# Nanobody changes at the surface of a Saprospira grandis repeat domain

A loop tryptophan, next to an arginine and a set of strands, is the most distinctive residue of this site on the conserved repeat domain protein from Saprospira grandis. The binder is a nanobody, and numbering is sequential along each chain.

Target sequence: MQDSSIVVKMEKPRNAAAPTAFTPNNDGNNDRFFIQGDEKVEQVLVFRVYDRWGELVYEGVDLDPNDPQQGWDGSFKGKPMNSGVYAWYAEVLYIDGETAVIKGAVNLLR

Starting nanobody: QVQLQESGGGLVQAGGSLRLSCAASGNKDDLILMGWYRQAPGKEREFVAAIIDTGITDYADSVKGRFTISRDNAKNTVYLQMNSLKPEDTAVYYCASIISGYWGQGTQVTVSS

Here is the predicted structure of the unmutated complex.
């Protein structure tokens, strides 16, 4: 947005993100991969994780941000997935009613 | 829309080296996770290596220790350094944006015995 001669106060940035790595080894730390957000994030409408071939290995819908139990435990069809890089995609709903798509990658470490 | 252009393929004797390049353009989110795949005649396409924009890498077992994937985020270019090449590495090599599902047109690598 181009400011002319008067500083217009902007709303604080709306931040939703995910970690770049997690360690699903059941030690109580970083065992789950989930969407995190600030107070402007109302809901995660969809959250998907894909393997190196583009196969869907996790999907959640209508999730709460910042809730590890509403995230991926690093397994698919009852089996732990291998260490490596995975792609993820999420659609996030903000408290003002707007939505955004965010996406990235995560390193699963065992 | 993502656009990918591979280069650097060619003919090389076994034991030699090649460096492939993949010039990429598009939405930066679609370029976060980039990879190299290869397909030999009569075979299925197989995974070779992948790299996240943070520099974290992943490799197929068949190329570990011989191939190195890297990237230059300022140039939106991904590289595959292939050392100790073997005749079984002969294939068309494809660059891919894994998140977006887009592929380049491929570059031929031929390793003679």
């Amino acid at each position: 947005m181009q400011d002319s001669s008067i500083v217009v106060k902007m709303e604080k940035p709306r931040n939703a993100a995910a970690p770049t790595a997690f360690t699903p080894n059941n030690d109580g730390n970083n065992d789950r991969f989930f969407i995190q957000g600030d107070e402007k994030v109302e809901q995660v409408l969809v959250f998907r994780v894909y393997d190196r071939w583009g196969e869907l290995v996790y999907e959640g819908v209508d999730l709460d941000p910042n809730d590890p139990q509403q995230g991926w435990d690093g397994s698919f069809k009852g089996k732990p997935m291998n260490s490596g890089v995975y792609a993820w995609y999420a659609e996030v709903l903000y408290i003002d009613g707007e939505t955004a798509v965010i996406k990235g990658a995560v390193n699963l470490l065992r | 829309q993502v656009q990918l252009q591979e280069s650097g393929g060619g003919l090389v004797q076994a034991g030699g080296s090649l460096r492939l390049s993949c010039a990429a353009s598009g939405n930066k989110d679609d370029l976060i996770l980039m990879g190299w795949y290869r397909q030999a005649p009569g075979k299925e396409r197989e995974f070779v290596a992948a790299i996240i924009d943070t520099g974290i890498t992943d490799y197929a077992d068949s190329v570990k220790g011989r191939f190195t994937i890297s990237r230059d985020n300022a140039k939106n270019t991904v590289y595959l350094q292939m050392n100790s090449l073997k005749p079984e590495d002969t294939a068309v090599y494809y660059c891919a944006s894994i998140i977006s599902g887009y592929w380049g047109q491929g570059t031929q690598v031929t390793v003679s015995s």

All structures and binding changes described here are computed from modelled interfaces, and none is measured.

In the starting design, framework residues Y37 and F47 lie against the target's W53. The binder's D30 and D58 form salt bridges with the target's K103 and R52, while nonpolar CDR side chains cover the strands. Each design makes one change to the best design so far.

## 1. I52E

I52E, in CDR2, is predicted to diminish binding sharply. Isoleucine rests on the target's V85 and A105, whereas the glutamate variant cannot be placed reliably. A charge is probably costly on this nonpolar patch.

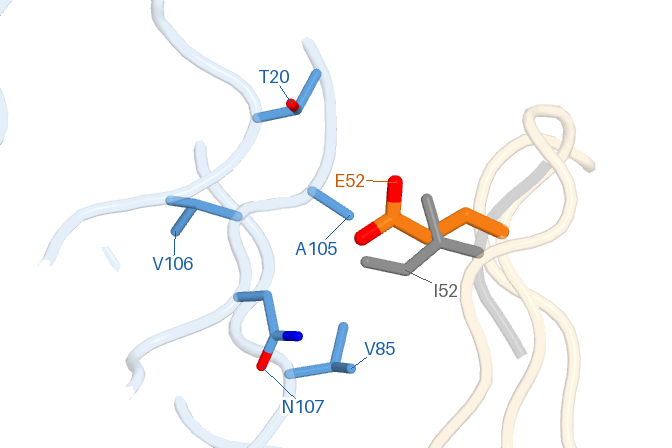
I52E is shown near target V85, A105 and N107, with the old side chain gray, the new one orange and target residues blue. Dashes in these pictures mark polar contacts in a single prediction; the text goes by what most predictions agree on, which may be fewer bonds.

## 2. D58S

A large predicted loss of binding follows D58S, also in CDR2. Aspartate pairs with the target's R52 and touches V85. The serine variant has no dependable pose, plausibly because a neutral side chain cannot keep the salt bridge.

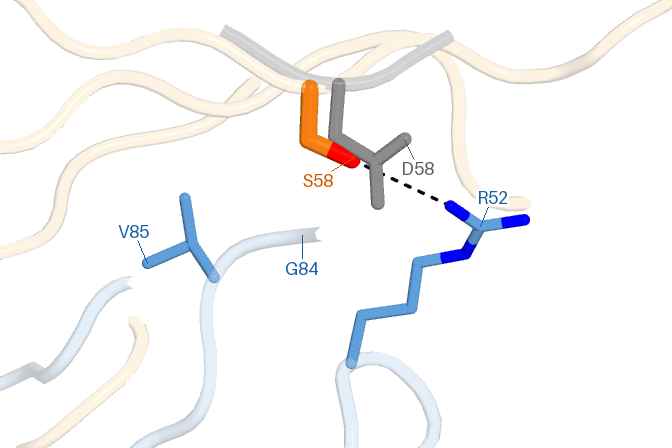
D58S is shown with target R52, G84 and V85.

## 3. D58Y

D58Y is predicted to diminish binding greatly, and its placement is also uncertain. Since both a small and a large neutral residue fare poorly, the charge pairing with the target's R52 seems to be what matters.

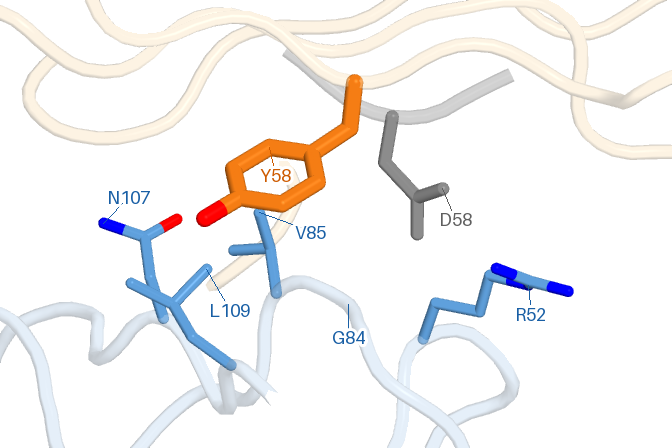
D58Y is shown with target R52, V85 and N107.

## 4. L33I

In CDR1, L33I is predicted to diminish binding. Leucine covers the target's V85, A87 and A105, but the isoleucine variant yields no trustworthy pose. Branching closer to the backbone may fit this surface less well.

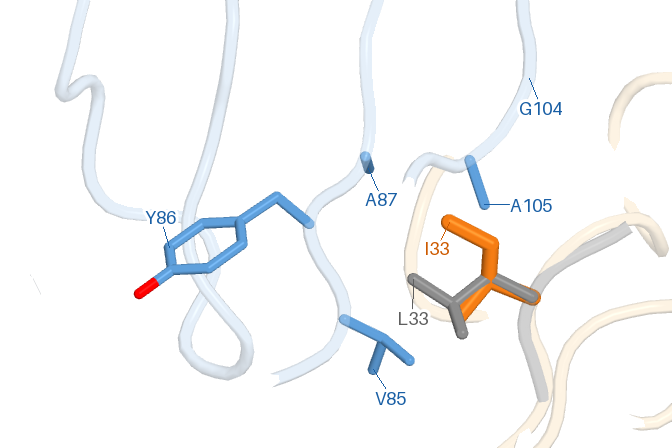
The L33I variant is laid onto the earlier pose, beside target V85, A87 and A105.

## 5. D30Y

Predicted binding drops steeply with D30Y in CDR1. Tyrosine cannot form aspartate's salt bridge with the target's K103, a likely cause, although the new pose is too uncertain to interpret. The starting design is still the best so far.

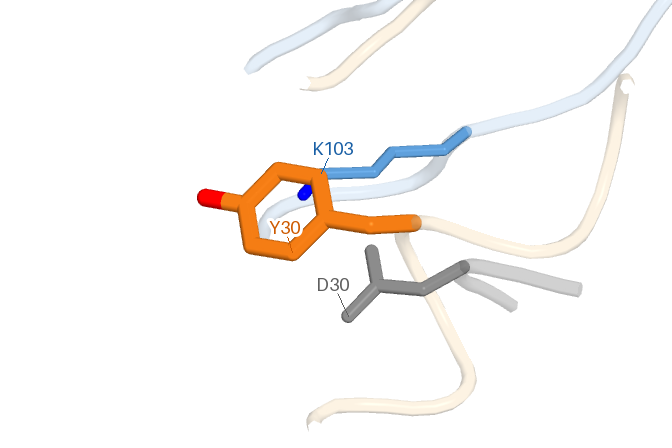
D30Y is shown with target K103.

## 6. I99L

I99L, in CDR3, is predicted to boost binding and is carried forward. Isoleucine touches the target's K103 and G104, while leucine trades G104 for Y50 and A87. Its more distant branch appears to reach nonpolar surface that isoleucine misses. The binder's I32 also gains contact with target K103, and its L33 exchanges target A105 for Y86.

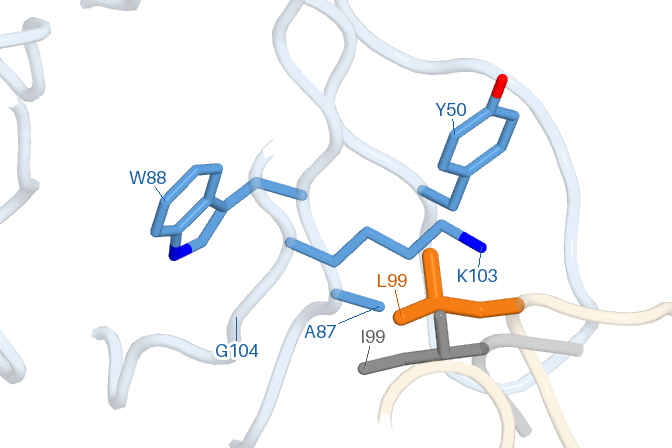
I99L is shown with target Y50, A87, K103 and G104.

## 7. I52T

I52T is predicted to boost binding further, giving a new best design so far. Threonine touches the same target residues as isoleucine, V85 and A105, so the contacts do not explain the gain. A smaller, uncharged side chain may simply fit more easily.

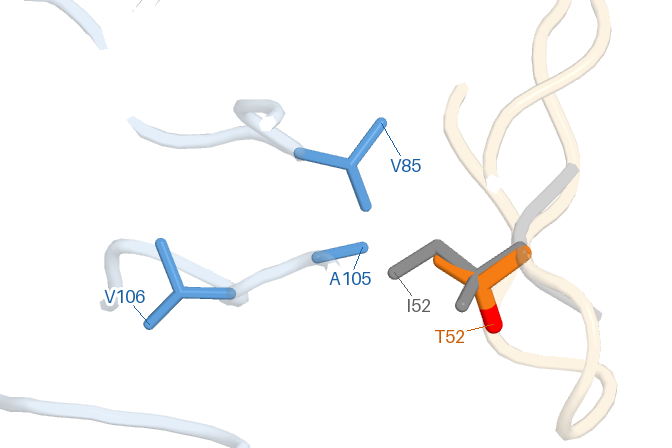
I52T is shown with target V85, A105 and V106.

## 8. I32D

The CDR1 change I32D is predicted to diminish binding. Isoleucine lies against the target's K103 and G104, but aspartate keeps only G104 and forms no salt bridge with the lysine. Nonpolar contact with K103 seems more useful here than another charge. Framework R45 also loses a contact it has by now with target W53.

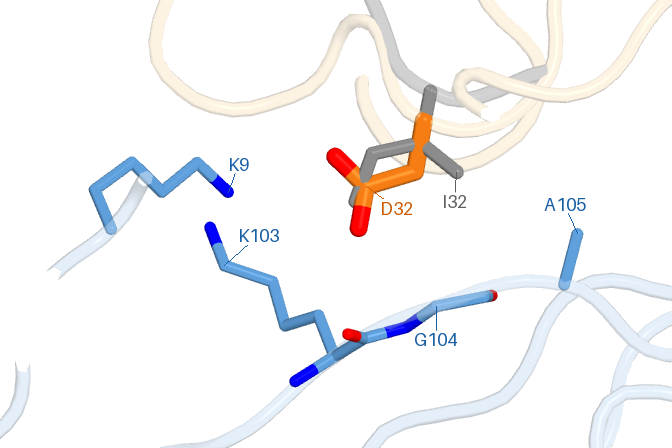
I32D is shown with target K103, G104 and A105.

## 9. T52S

T52S leaves predicted binding essentially unchanged, and threonine stays. Serine gives up the target's V85 and only grazes A105, while the binder's R45 loses target W53. Close packing at position 52 therefore appears dispensable.

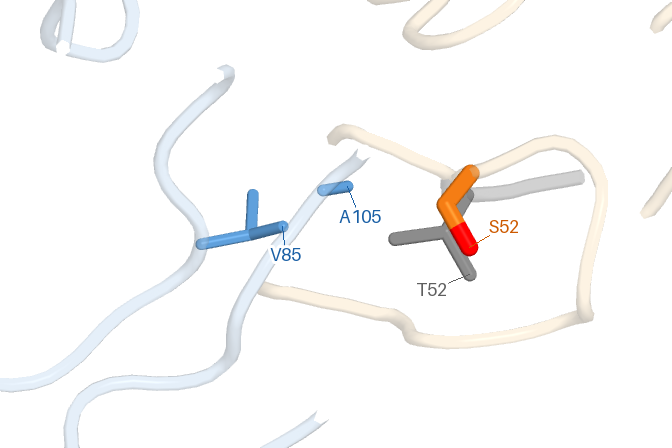
T52S is shown with target V85 and A105.

## 10. I98L

In CDR3, I98L is predicted to diminish binding severely. Both isomers touch the target's R52, and the only contact lost is between the binder's L33 and target Y86. This hardly accounts for so large an effect, though isoleucine may help hold the loop's shape.

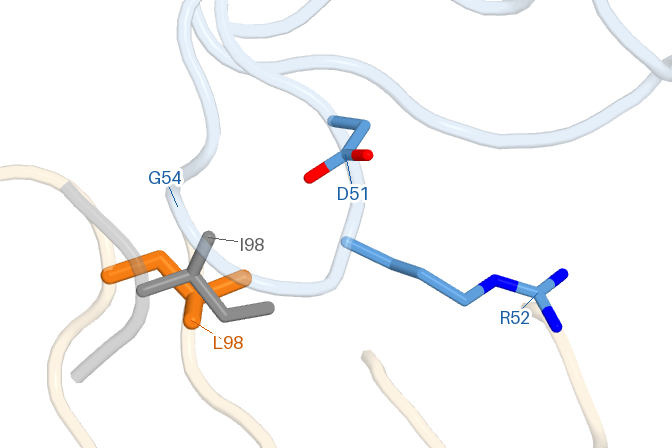
I98L is shown with target D51, R52 and G54.

## 11. L99F

Binding is predicted to diminish with L99F. Phenylalanine keeps the target's A87 and K103 but exchanges Y50 for W88. The binder's D30 loses its salt bridge with target K103, and its R45 and F47 come away from target W53. The ring may be bulky enough to shift the whole nanobody.

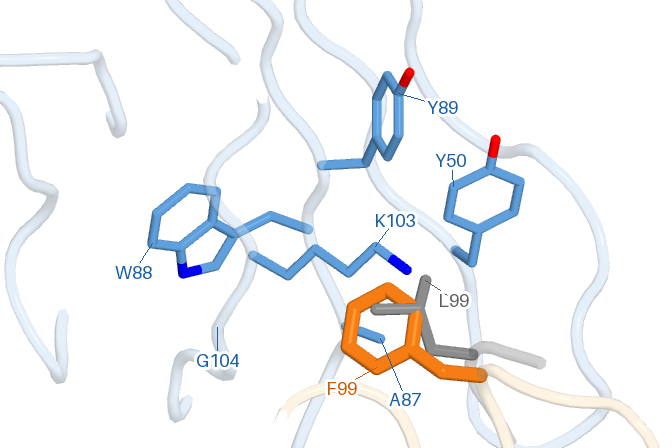
L99F is shown with target Y50, A87, W88 and K103.

## 12. I32M

I32M is predicted to diminish binding substantially. Methionine retains the target's K103 and G104, although the binder's R45 loses target W53. The contacts say little about the cause, but a compact, branched side chain may suit this position better than a flexible one.

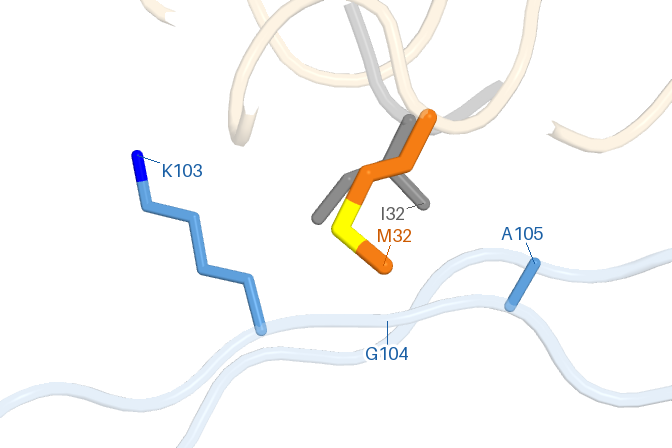
I32M is shown with target K103, G104 and A105.

## 13. L33Y

L33Y is predicted to boost binding and joins I99L and I52T in the best design so far. Tyrosine keeps leucine's contacts with the target's V85, Y86 and A87, reaches R52 and makes a hydrogen bond to the V85 backbone. The binder's D58 gives up its own hydrogen bond and packing at V85 but keeps its salt bridge. Broad coverage together with the new hydrogen bond probably outweighs that loss.

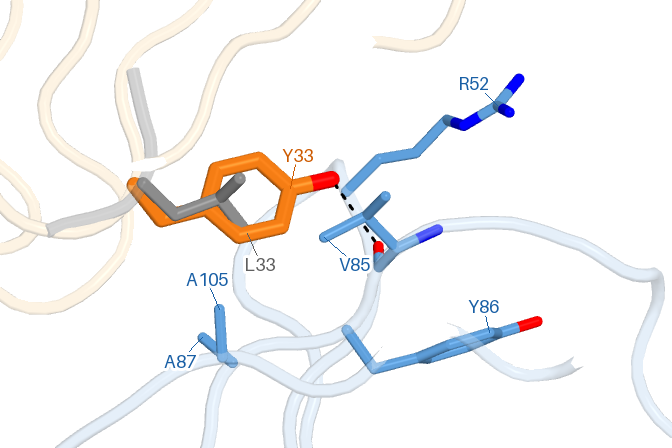
L33Y is shown with target R52, V85, Y86 and A87.

## 14. Y33K

Predicted binding falls heavily with Y33K, and no reliable pose emerges. Lysine lacks the ring that spans the target's V85, Y86 and A87, and it would probably bring a positive charge close to target R52.

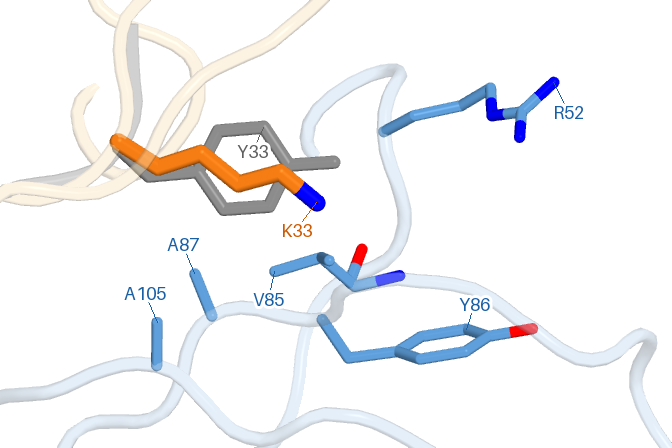
The Y33K variant is laid onto the earlier pose, beside target R52, V85, Y86 and A87.

## 15. I32Q

I32Q is predicted to diminish binding by a wide margin. Glutamine replaces isoleucine's packing on the target's K103 and G104 with a hydrogen bond to the K103 backbone. Elsewhere, the binder's L99 loses target Y50, and its framework W103 loses target W53. The polar bond appears to be a poor substitute for isoleucine's fit.

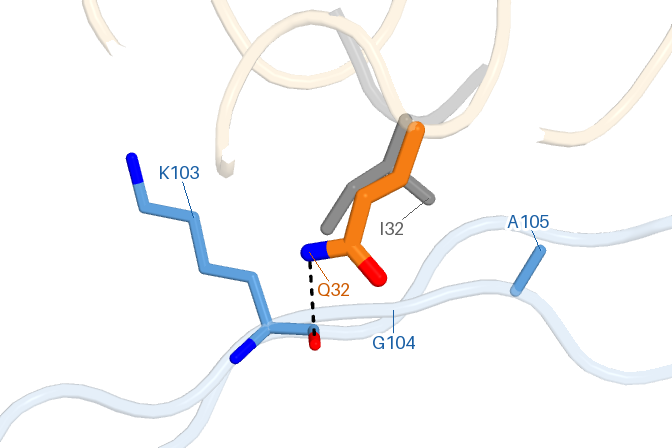
I32Q is shown with target K103, G104 and A105.

## 16. Y33H

With Y33H, binding is predicted to diminish sharply. Of tyrosine's target contacts, histidine keeps only A87, and the backbone hydrogen bond disappears. The binder's I56 gains target V85 and its I98 moves from target R52 to G54, while its R45 and L99 lose target W53 and Y50, respectively. The smaller, more polar ring seems unable to span the patch.

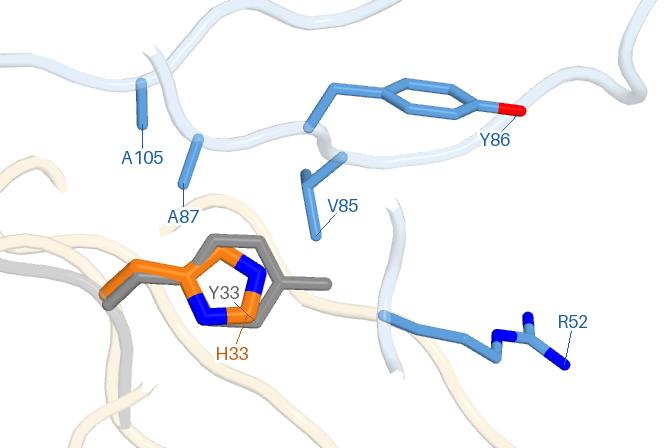
Y33H is shown with target R52, V85, Y86 and A87.

## The final design

The best design overall is design 13, which carries L33Y/I52T/I99L. It is predicted to bind far better than the starting nanobody, and its interface is modelled with confidence.

Final nanobody: QVQLQESGGGLVQAGGSLRLSCAASGNKDDLIYMGWYRQAPGKEREFVAAITDTGITDYADSVKGRFTISRDNAKNTVYLQMNSLKPEDTAVYYCASILSGYWGQGTQVTVSS

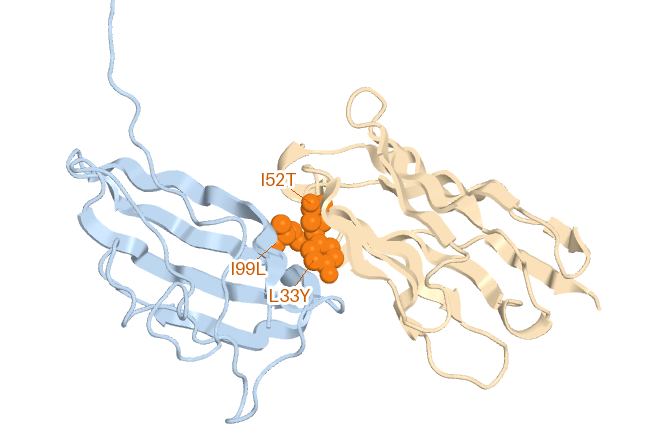
The final complex shows the target in pale blue, the binder in pale orange and the side chains of L33Y/I52T/I99L as orange spheres.

## What the target wants from a binder

The predictions favor a largely nonpolar contact surface with two acidic anchors, the binder's D30 against target K103 and its D58 against target R52. Every neutral replacement tried at these positions carries a large predicted cost.

On the strands, they favor tyrosine at binder position 33, where it covers target R52, V85, Y86 and A87 and bonds to the V85 backbone. Leucine at binder position 99 reaches target Y50, A87 and K103. Isoleucine is preferred at binder position 32, against target K103 and G104, and at 98, against target R52. Binder position 52 does best with a small, uncharged threonine or serine.

Framework Y37, R45, F47 and W103 surround the target's W53, and the binder's I56 touches target N107. These positions are not varied, so their preferences remain unknown.

The predictions argue against glutamate at binder position 52, lysine or histidine at 33, phenylalanine at 99, and polar or flexible replacements at 32. Leucine and isoleucine should not be treated as interchangeable, since swapping them shifts predicted binding at 33, 98 and 99.